The target is an Lrp/AsnC family transcriptional regulator from Candidatus Bathyarchaeota archaeon.

Target sequence: MVRACILMKVIPIRLTKVLETLRGMSGVAKCYPVYGRFDIVCFVEAESNEDVARISAEINRIDGVRSTETLVEA

Starting nanobody, numbered sequentially: QVQLVESGGGLVQAGGSLRLSCAASGFTLSIATMAWYRQAPGKEREWVAAIYIDFDEIKYADSVKGRFTISRDNAKNTVYLQMNSLKPEDTAVYYCYVFSSDVYWGQGTQVTVSA

Predicted complex (target, then binder):
Amino acid sequence: MVRACILMKVIPIRLTKVLETLRGMSGVAKCYPVYGRFDIVCFVEAESNEDVARISAEINRIDGVRSTETLVEA
Amino acid sequence: QVQLVESGGGLVQAGGSLRLSCAASGFTLSIATMAWYRQAPGKEREWVAAIYIDFDEIKYADSVKGRFTISRDNAKNTVYLQMNSLKPEDTAVYYCYVFSSDVYWGQGTQVTVSA
């Protein structure tokens, strides 16, 4: 079990739709809107680091996601 | 506009086989992932098998390895699950999962494996 936190910037009018998409994705445990440098924090549980990378790539495909940064639990 | 149409479920005796199909239509963007999940009564939905198209990878849950085979027809955006050596514990509603730039779930198809 690998745990990661994926932080993202999103187009503001897409925030609600991006959250809805994230909540339907396999491997996403929970996600919240946030204030600051990022707009959404997304917590991911996966089988491997390769699976985390795949989930991150899928998140970057979501319409309205501008950029992501991934922090993997040590 | 986007539609996932599942078929192939039913009642089968233990040791038997079924082939599930999920036809995906109405997508304007390329599909990144096609997968099957299942949910038995009183249990959480669990992953069964996936094709990760962008990564040219196929993966299976340990519980189905060697018995189930996932495949797809690129021309028709259709994913299949060939289920062999079925066991009563495989009884569940099977859901098609497709990801492009959003997540799409099918309505589910019932698979019942009798002893």

All structures and binding effects described here were predicted by computation, and none was measured.

The first variant carried F55M in the binder's CDR2 and was predicted to bind more weakly than the starting sequence. Phe55 had rested against Arg54 and Ala57 on a target helix, whereas with methionine the model found no reliable binding position. A flexible chain probably covered that patch less well than a flat ring, and Phe55 stayed.

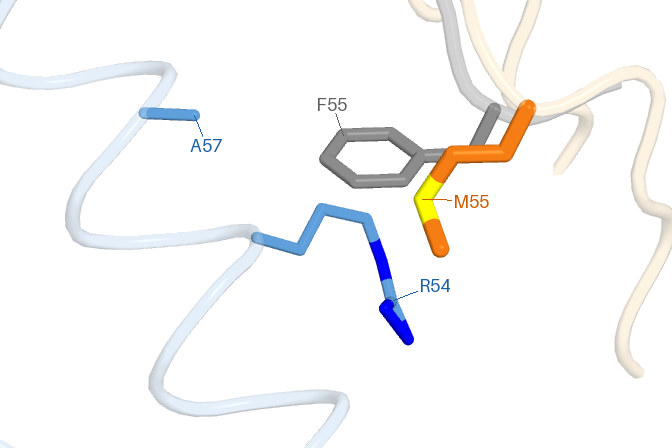
F55M overlaid on the earlier pose near target Arg54 and Ala57, with the old side chain gray, the new one orange and target residues blue. These views use one predicted model apiece and draw its polar contacts as dashes; the description keeps to bonds found in a majority of the models.

Combining E57T in CDR2 with D102E in CDR3 made binding less likely, by the model. Binder Glu57 had formed a salt bridge with target Arg54, and binder Asp102 had lain against target Thr21 and hydrogen-bonded to it. The variant could not be placed with confidence. Threonine removes a charge and glutamate lengthens a side chain, so either could have been responsible, and neither was kept.

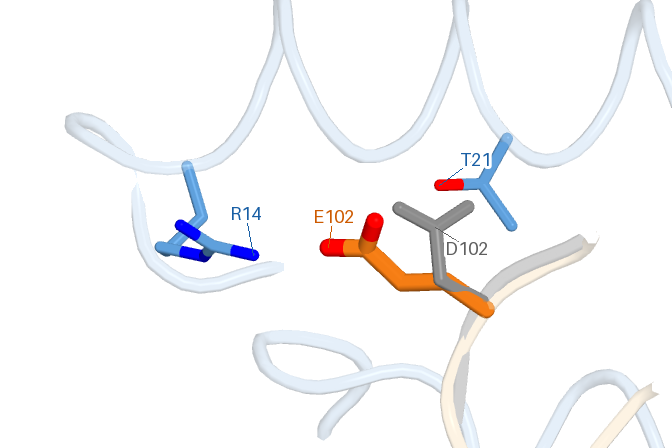
D102E overlaid on the earlier pose, with target Arg14 and Thr21.

A variant with F99W and S101R, both in CDR3, was predicted to bind more weakly. Binder Phe99 had nestled among target Met25, Glu58, Arg61 and Ile62, while Ser101 had only grazed the target. The new pose was uncertain. Two bulkier side chains may have crowded the site, though their effects could not be separated, and both were dropped.

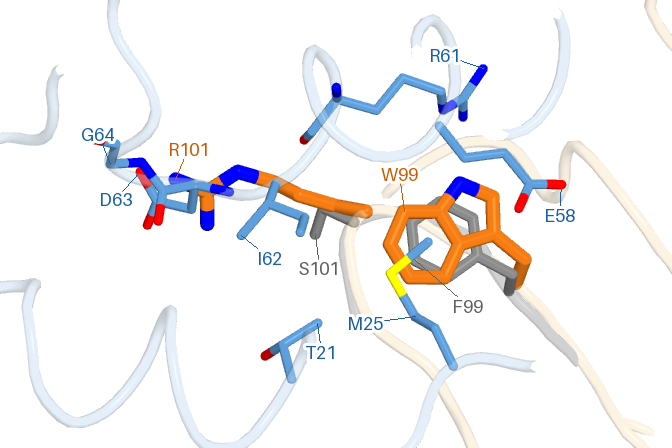
F99W and S101R overlaid on the earlier pose, with target residues including Met25, Arg61 and Asp63.

With L29G in CDR1 and S101N in CDR3, the nanobody was predicted to bind far more tightly. Position 29 had no lasting target contact before or after, and Asn101 only brushed target Arg61, Ile62 and Asp63, much as serine had. Binder Val103 gained contact with target Thr21, but this hardly explained so large a change. Either replacement may have altered the shape of its loop. This variant became the parent sequence, on which further replacements were made.

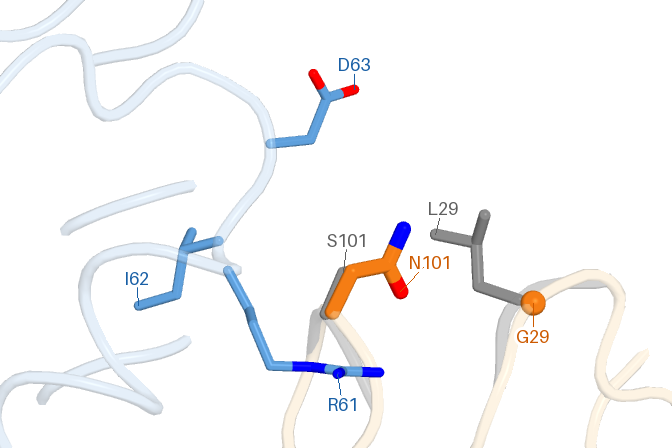
S101N and L29G, with target Arg61, Ile62 and Asp63.

The CDR3 replacement F99K left the nanobody much less likely to bind, by the model. In the parent sequence, Phe99 lay against target Met25 and Glu58, and with lysine no dependable pose emerged. Although lysine might in principle pair with Glu58, the site seemed to need a nonpolar ring. Phe99 was retained.

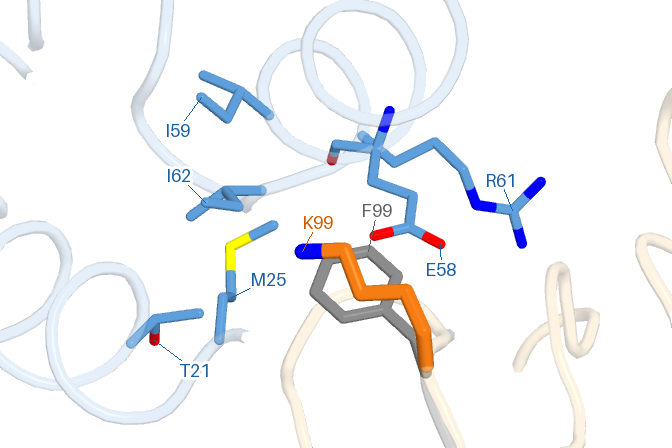
F99K overlaid on the earlier pose, with target residues including Met25 and Glu58.

The T33K variant, altered in CDR1, was predicted to bind about as tightly as the parent sequence. Binder Thr33 had hydrogen-bonded to target Glu58, which the lysine scarcely reached. Either that bond contributed little or attraction between the opposite charges made up for it. The replacement was not carried forward.

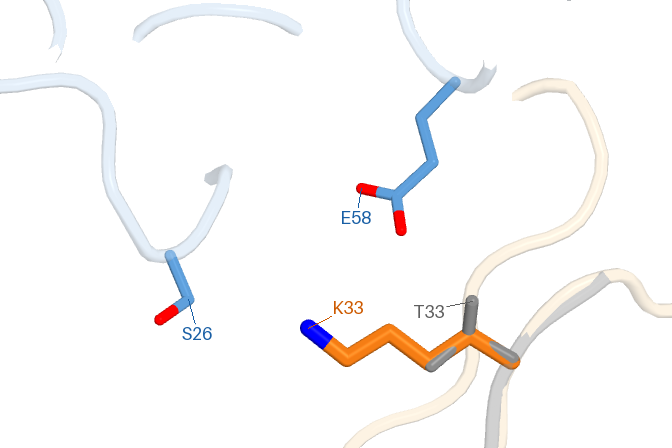
T33K, with target Ser26 and Glu58.

Y97Q, at the base of CDR3, gave a variant predicted to bind far more weakly. Binder Tyr97 had leaned against Ser26 in a target loop, and the glutamine variant had no well-defined placement. The broad ring may have supported both this contact and the binder's own loop, so that a narrower amide was a poor substitute. Tyr97 remained.

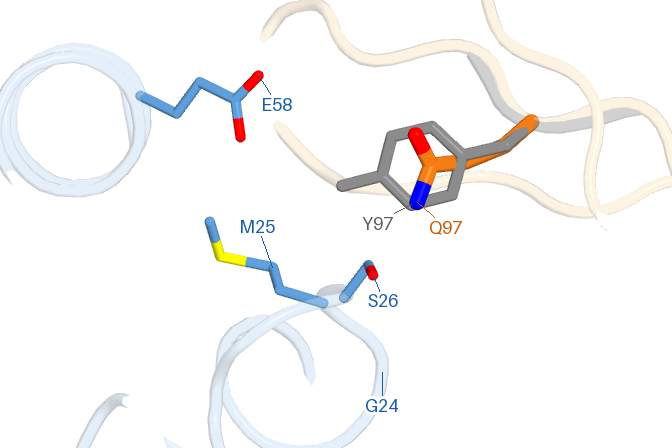
Y97Q overlaid on the earlier pose, with target Gly24, Met25, Ser26 and Glu58.

Next came F99N, which the model judged much less likely to bind. The ring that had covered target Met25 and Glu58 gave way to a small polar amide, and the complex became uncertain. Asparagine presumably offered too little nonpolar surface to the methionine. The parent sequence was unchanged.

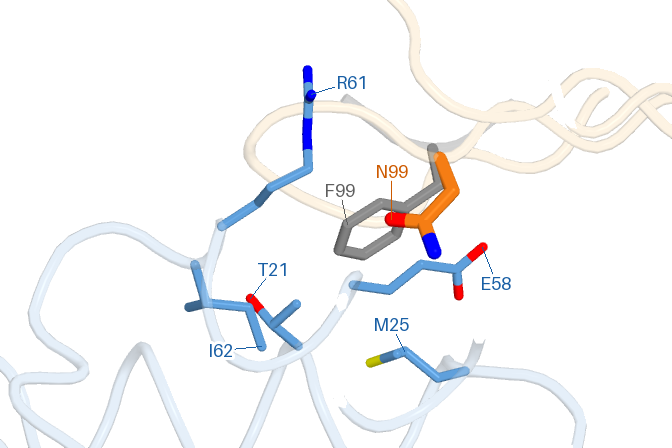
F99N overlaid on the earlier pose, with target residues including Met25 and Glu58.

The S100Y variant, changed in CDR3, was predicted to bind more tightly. Position 100 made a backbone hydrogen bond to target Arg61 with either side chain. Elsewhere, binder Tyr37 lost its packing against target Ser26, binder Val103 lost contact with target Thr21, and binder Trp105 lost its hydrogen bond to the backbone of target Gly24. These contacts did not explain the gain, although tyrosine may have steadied the loop. S100Y entered the parent sequence.

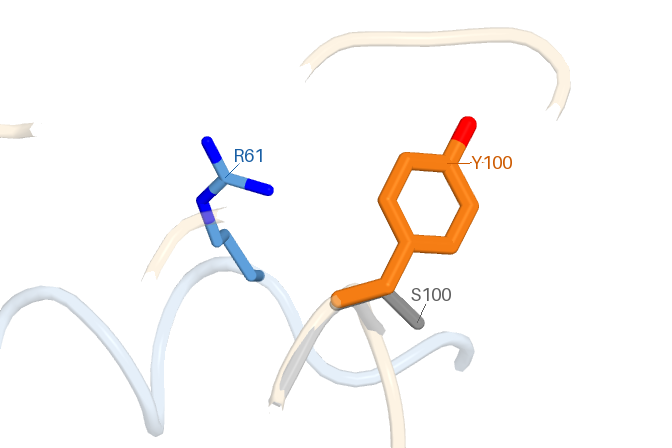
S100Y, with target Arg61.

Further along CDR3, V103I made binding more likely, by the model. Isoleucine sat against target Gly24 and Met25 just as valine had, and binder Phe99 gained contact with target Ile62. Isoleucine keeps valine's branched, nonpolar character while adding a carbon, which plausibly improved the fit around the target methionine. This variant became the parent sequence.

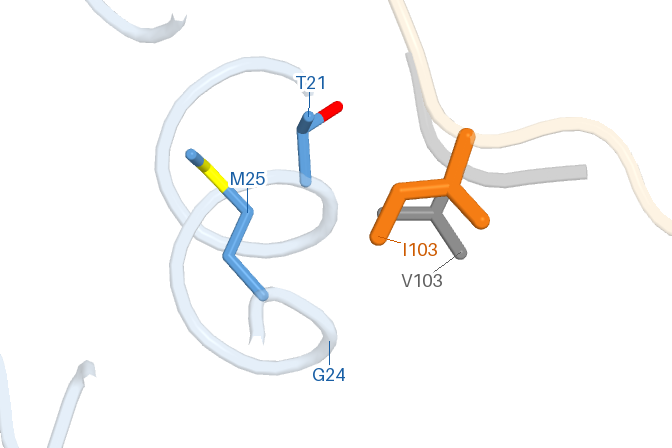
V103I, with target Thr21, Gly24 and Met25.

With F99Y, the nanobody was predicted to bind far more weakly. Phe99 had by now been in contact with target Thr21, Met25, Glu58 and Ile62, and adding a hydroxyl left the model without a trustworthy pose. A snug, largely nonpolar site may have offered that group neither room nor a well-placed hydrogen-bond partner. Phenylalanine was kept.

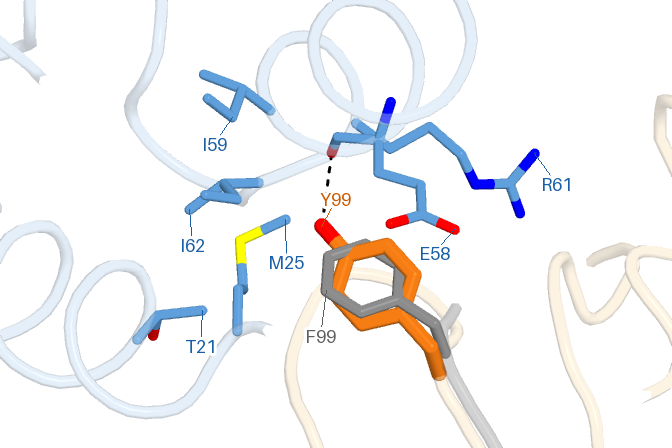
F99Y, with target residues including Thr21, Met25, Glu58 and Ile62.

A variant pairing F55Y with the reversion N101S was much less likely to bind, by the model. Binder Tyr55 still met target Arg54 but lost the contact with Ala57. Binder Ser101 formed a hydrogen bond between its backbone and that of target Asp63, while binder Phe99 lost contact with target Thr21. The lost packing may have outweighed the new bond, but neither replacement could be blamed alone. Both were discarded.

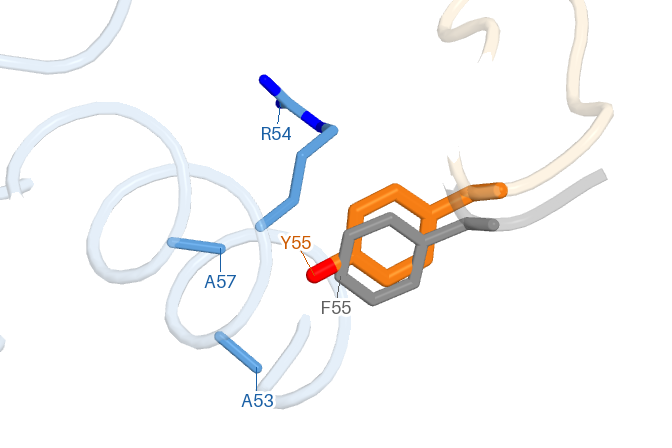
F55Y, with target Ala53, Arg54 and Ala57.

S30D in CDR1 and Y100D in CDR3 together gave a variant predicted to bind far more weakly. Both original residues had made backbone hydrogen bonds to target Arg61, and Ser30 had also bonded to it through a further hydrogen bond. Aspartates might seem natural partners for arginine, yet no convincing pose was found. Binder Asp54 already paired with Arg61, so extra negative charges may have repelled it or been costly to strip of water. The pair was not adopted.

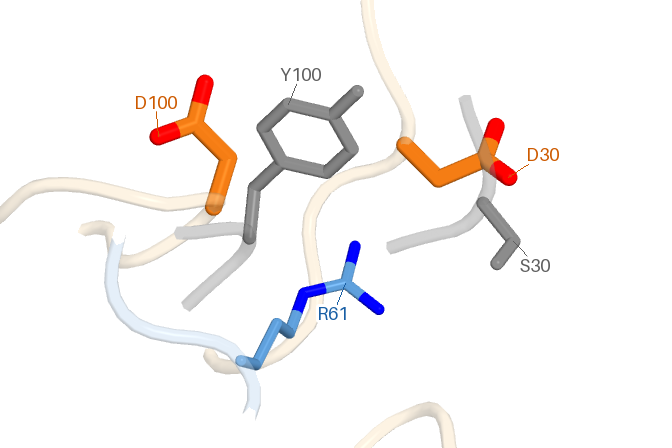
S30D and Y100D, with target Arg61.

The single replacement N101G made the nanobody much less likely to bind, by the model. Where asparagine had only skimmed the target, glycine formed a main-chain hydrogen bond with the backbone of target Asp63. However, binder Phe99 lost target Thr21, and binder Tyr100 lost its bond to target Arg61. This suggested that Asn101, which was retained, helped hold its CDR3 neighbours in position despite making little contact itself.

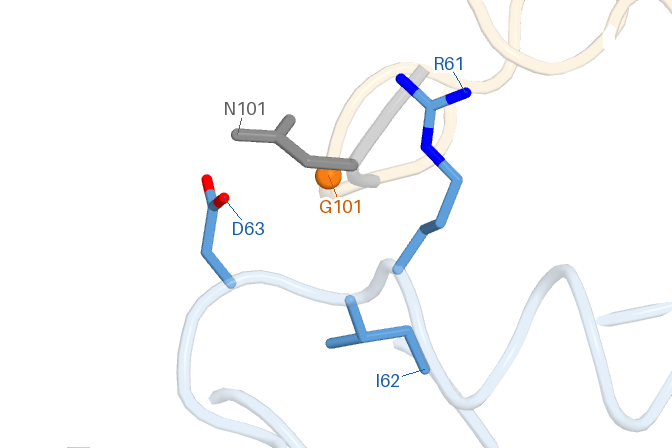
N101G, with target Arg61, Ile62 and Asp63.

In CDR2, Y52K produced a variant predicted to bind far more weakly. Binder Tyr52 had lain against target Arg54, and with lysine the model could not settle on a complex. Exchanging an aromatic face for a positive charge beside arginine probably both removed packing and added repulsion. Tyr52 stayed.

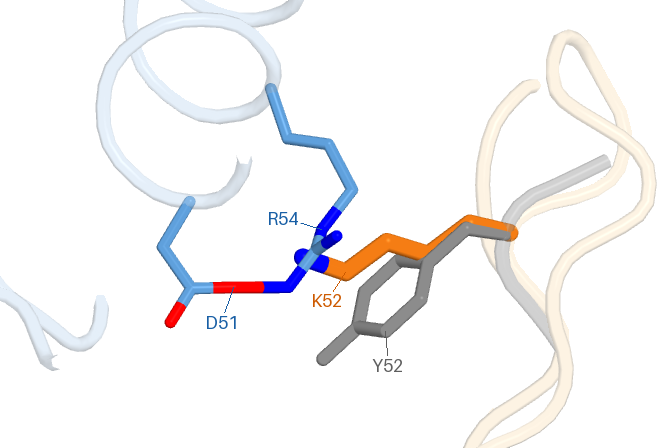
Y52K overlaid on the earlier pose, with target Asp51 and Arg54.

The charge reversal K59E, also in CDR2, made binding much less likely, by the model. Binder Lys59 had formed a salt bridge with target Asp51 while sitting near the like-charged target Arg54. Glutamate could have relieved that repulsion, but the variant had no reliable pose. The pairing with Asp51 apparently mattered more, and Lys59 was kept.

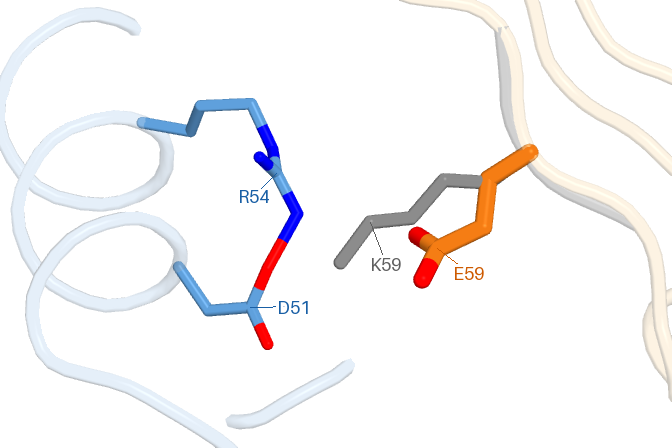
K59E overlaid on the earlier pose, with target Asp51 and Arg54.

The Y100E variant was predicted to bind more weakly than the parent sequence. The backbone hydrogen bond to target Arg61 survived, but no salt bridge appeared. Binder Phe99 gained contact with Arg61 while losing target Thr21 and Ile62, suggesting that the side chain at position 100 influenced how the adjacent ring was seated. Tyr100 was retained.

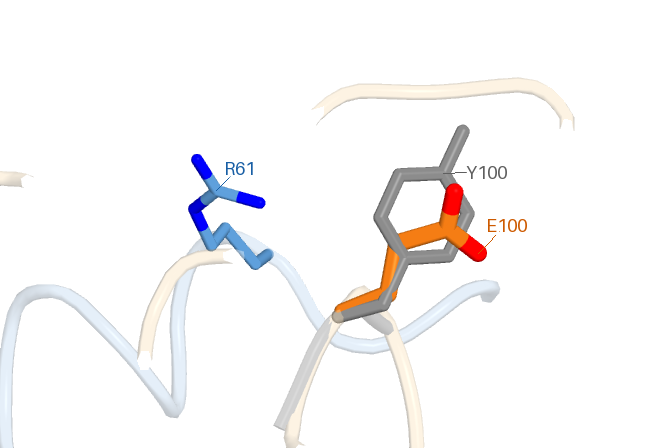
Y100E, with target Arg61.

The best design overall carried L29G, S100Y, S101N and V103I. It was predicted to bind far more tightly than the starting nanobody, and its interface was modelled with confidence.

Final sequence: QVQLVESGGGLVQAGGSLRLSCAASGFTGSIATMAWYRQAPGKEREWVAAIYIDFDEIKYADSVKGRFTISRDNAKNTVYLQMNSLKPEDTAVYYCYVFYNDIYWGQGTQVTVSA

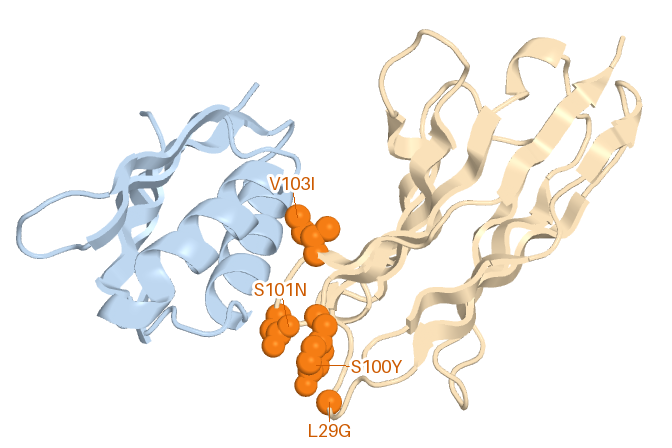
The whole final complex, with the target pale blue, the binder pale orange and side chains that differ from the start as orange spheres.

Taken together, the predictions favored a binder whose CDR3 fitted closely around target Met25. Binder position 99 needed phenylalanine: lysine, asparagine and even tyrosine were strongly disfavored, and tryptophan fared poorly in a paired replacement. Isoleucine was preferred at 103, tyrosine at 97 and 100, and asparagine at 101, with positions 100 and 101 probably acting through loop shape. Gly29 accompanied a large predicted gain but was never tested alone.

Along the target helix, the predictions favored binder Tyr52 and Phe55 against target Arg54, and binder Lys59 opposite target Asp51. The best design also kept binder Glu57 paired with target Arg54, binder Ser30 and Asp54 engaging target Arg61, and binder Asp102 bonded to target Thr21, while position 33 tolerated lysine. The model argued against replacing the interface rings with flexible or polar chains, adding acidic residues simply because a target arginine was near, and gaining a backbone bond to target Asp63 at the expense of the packing around binder Phe99.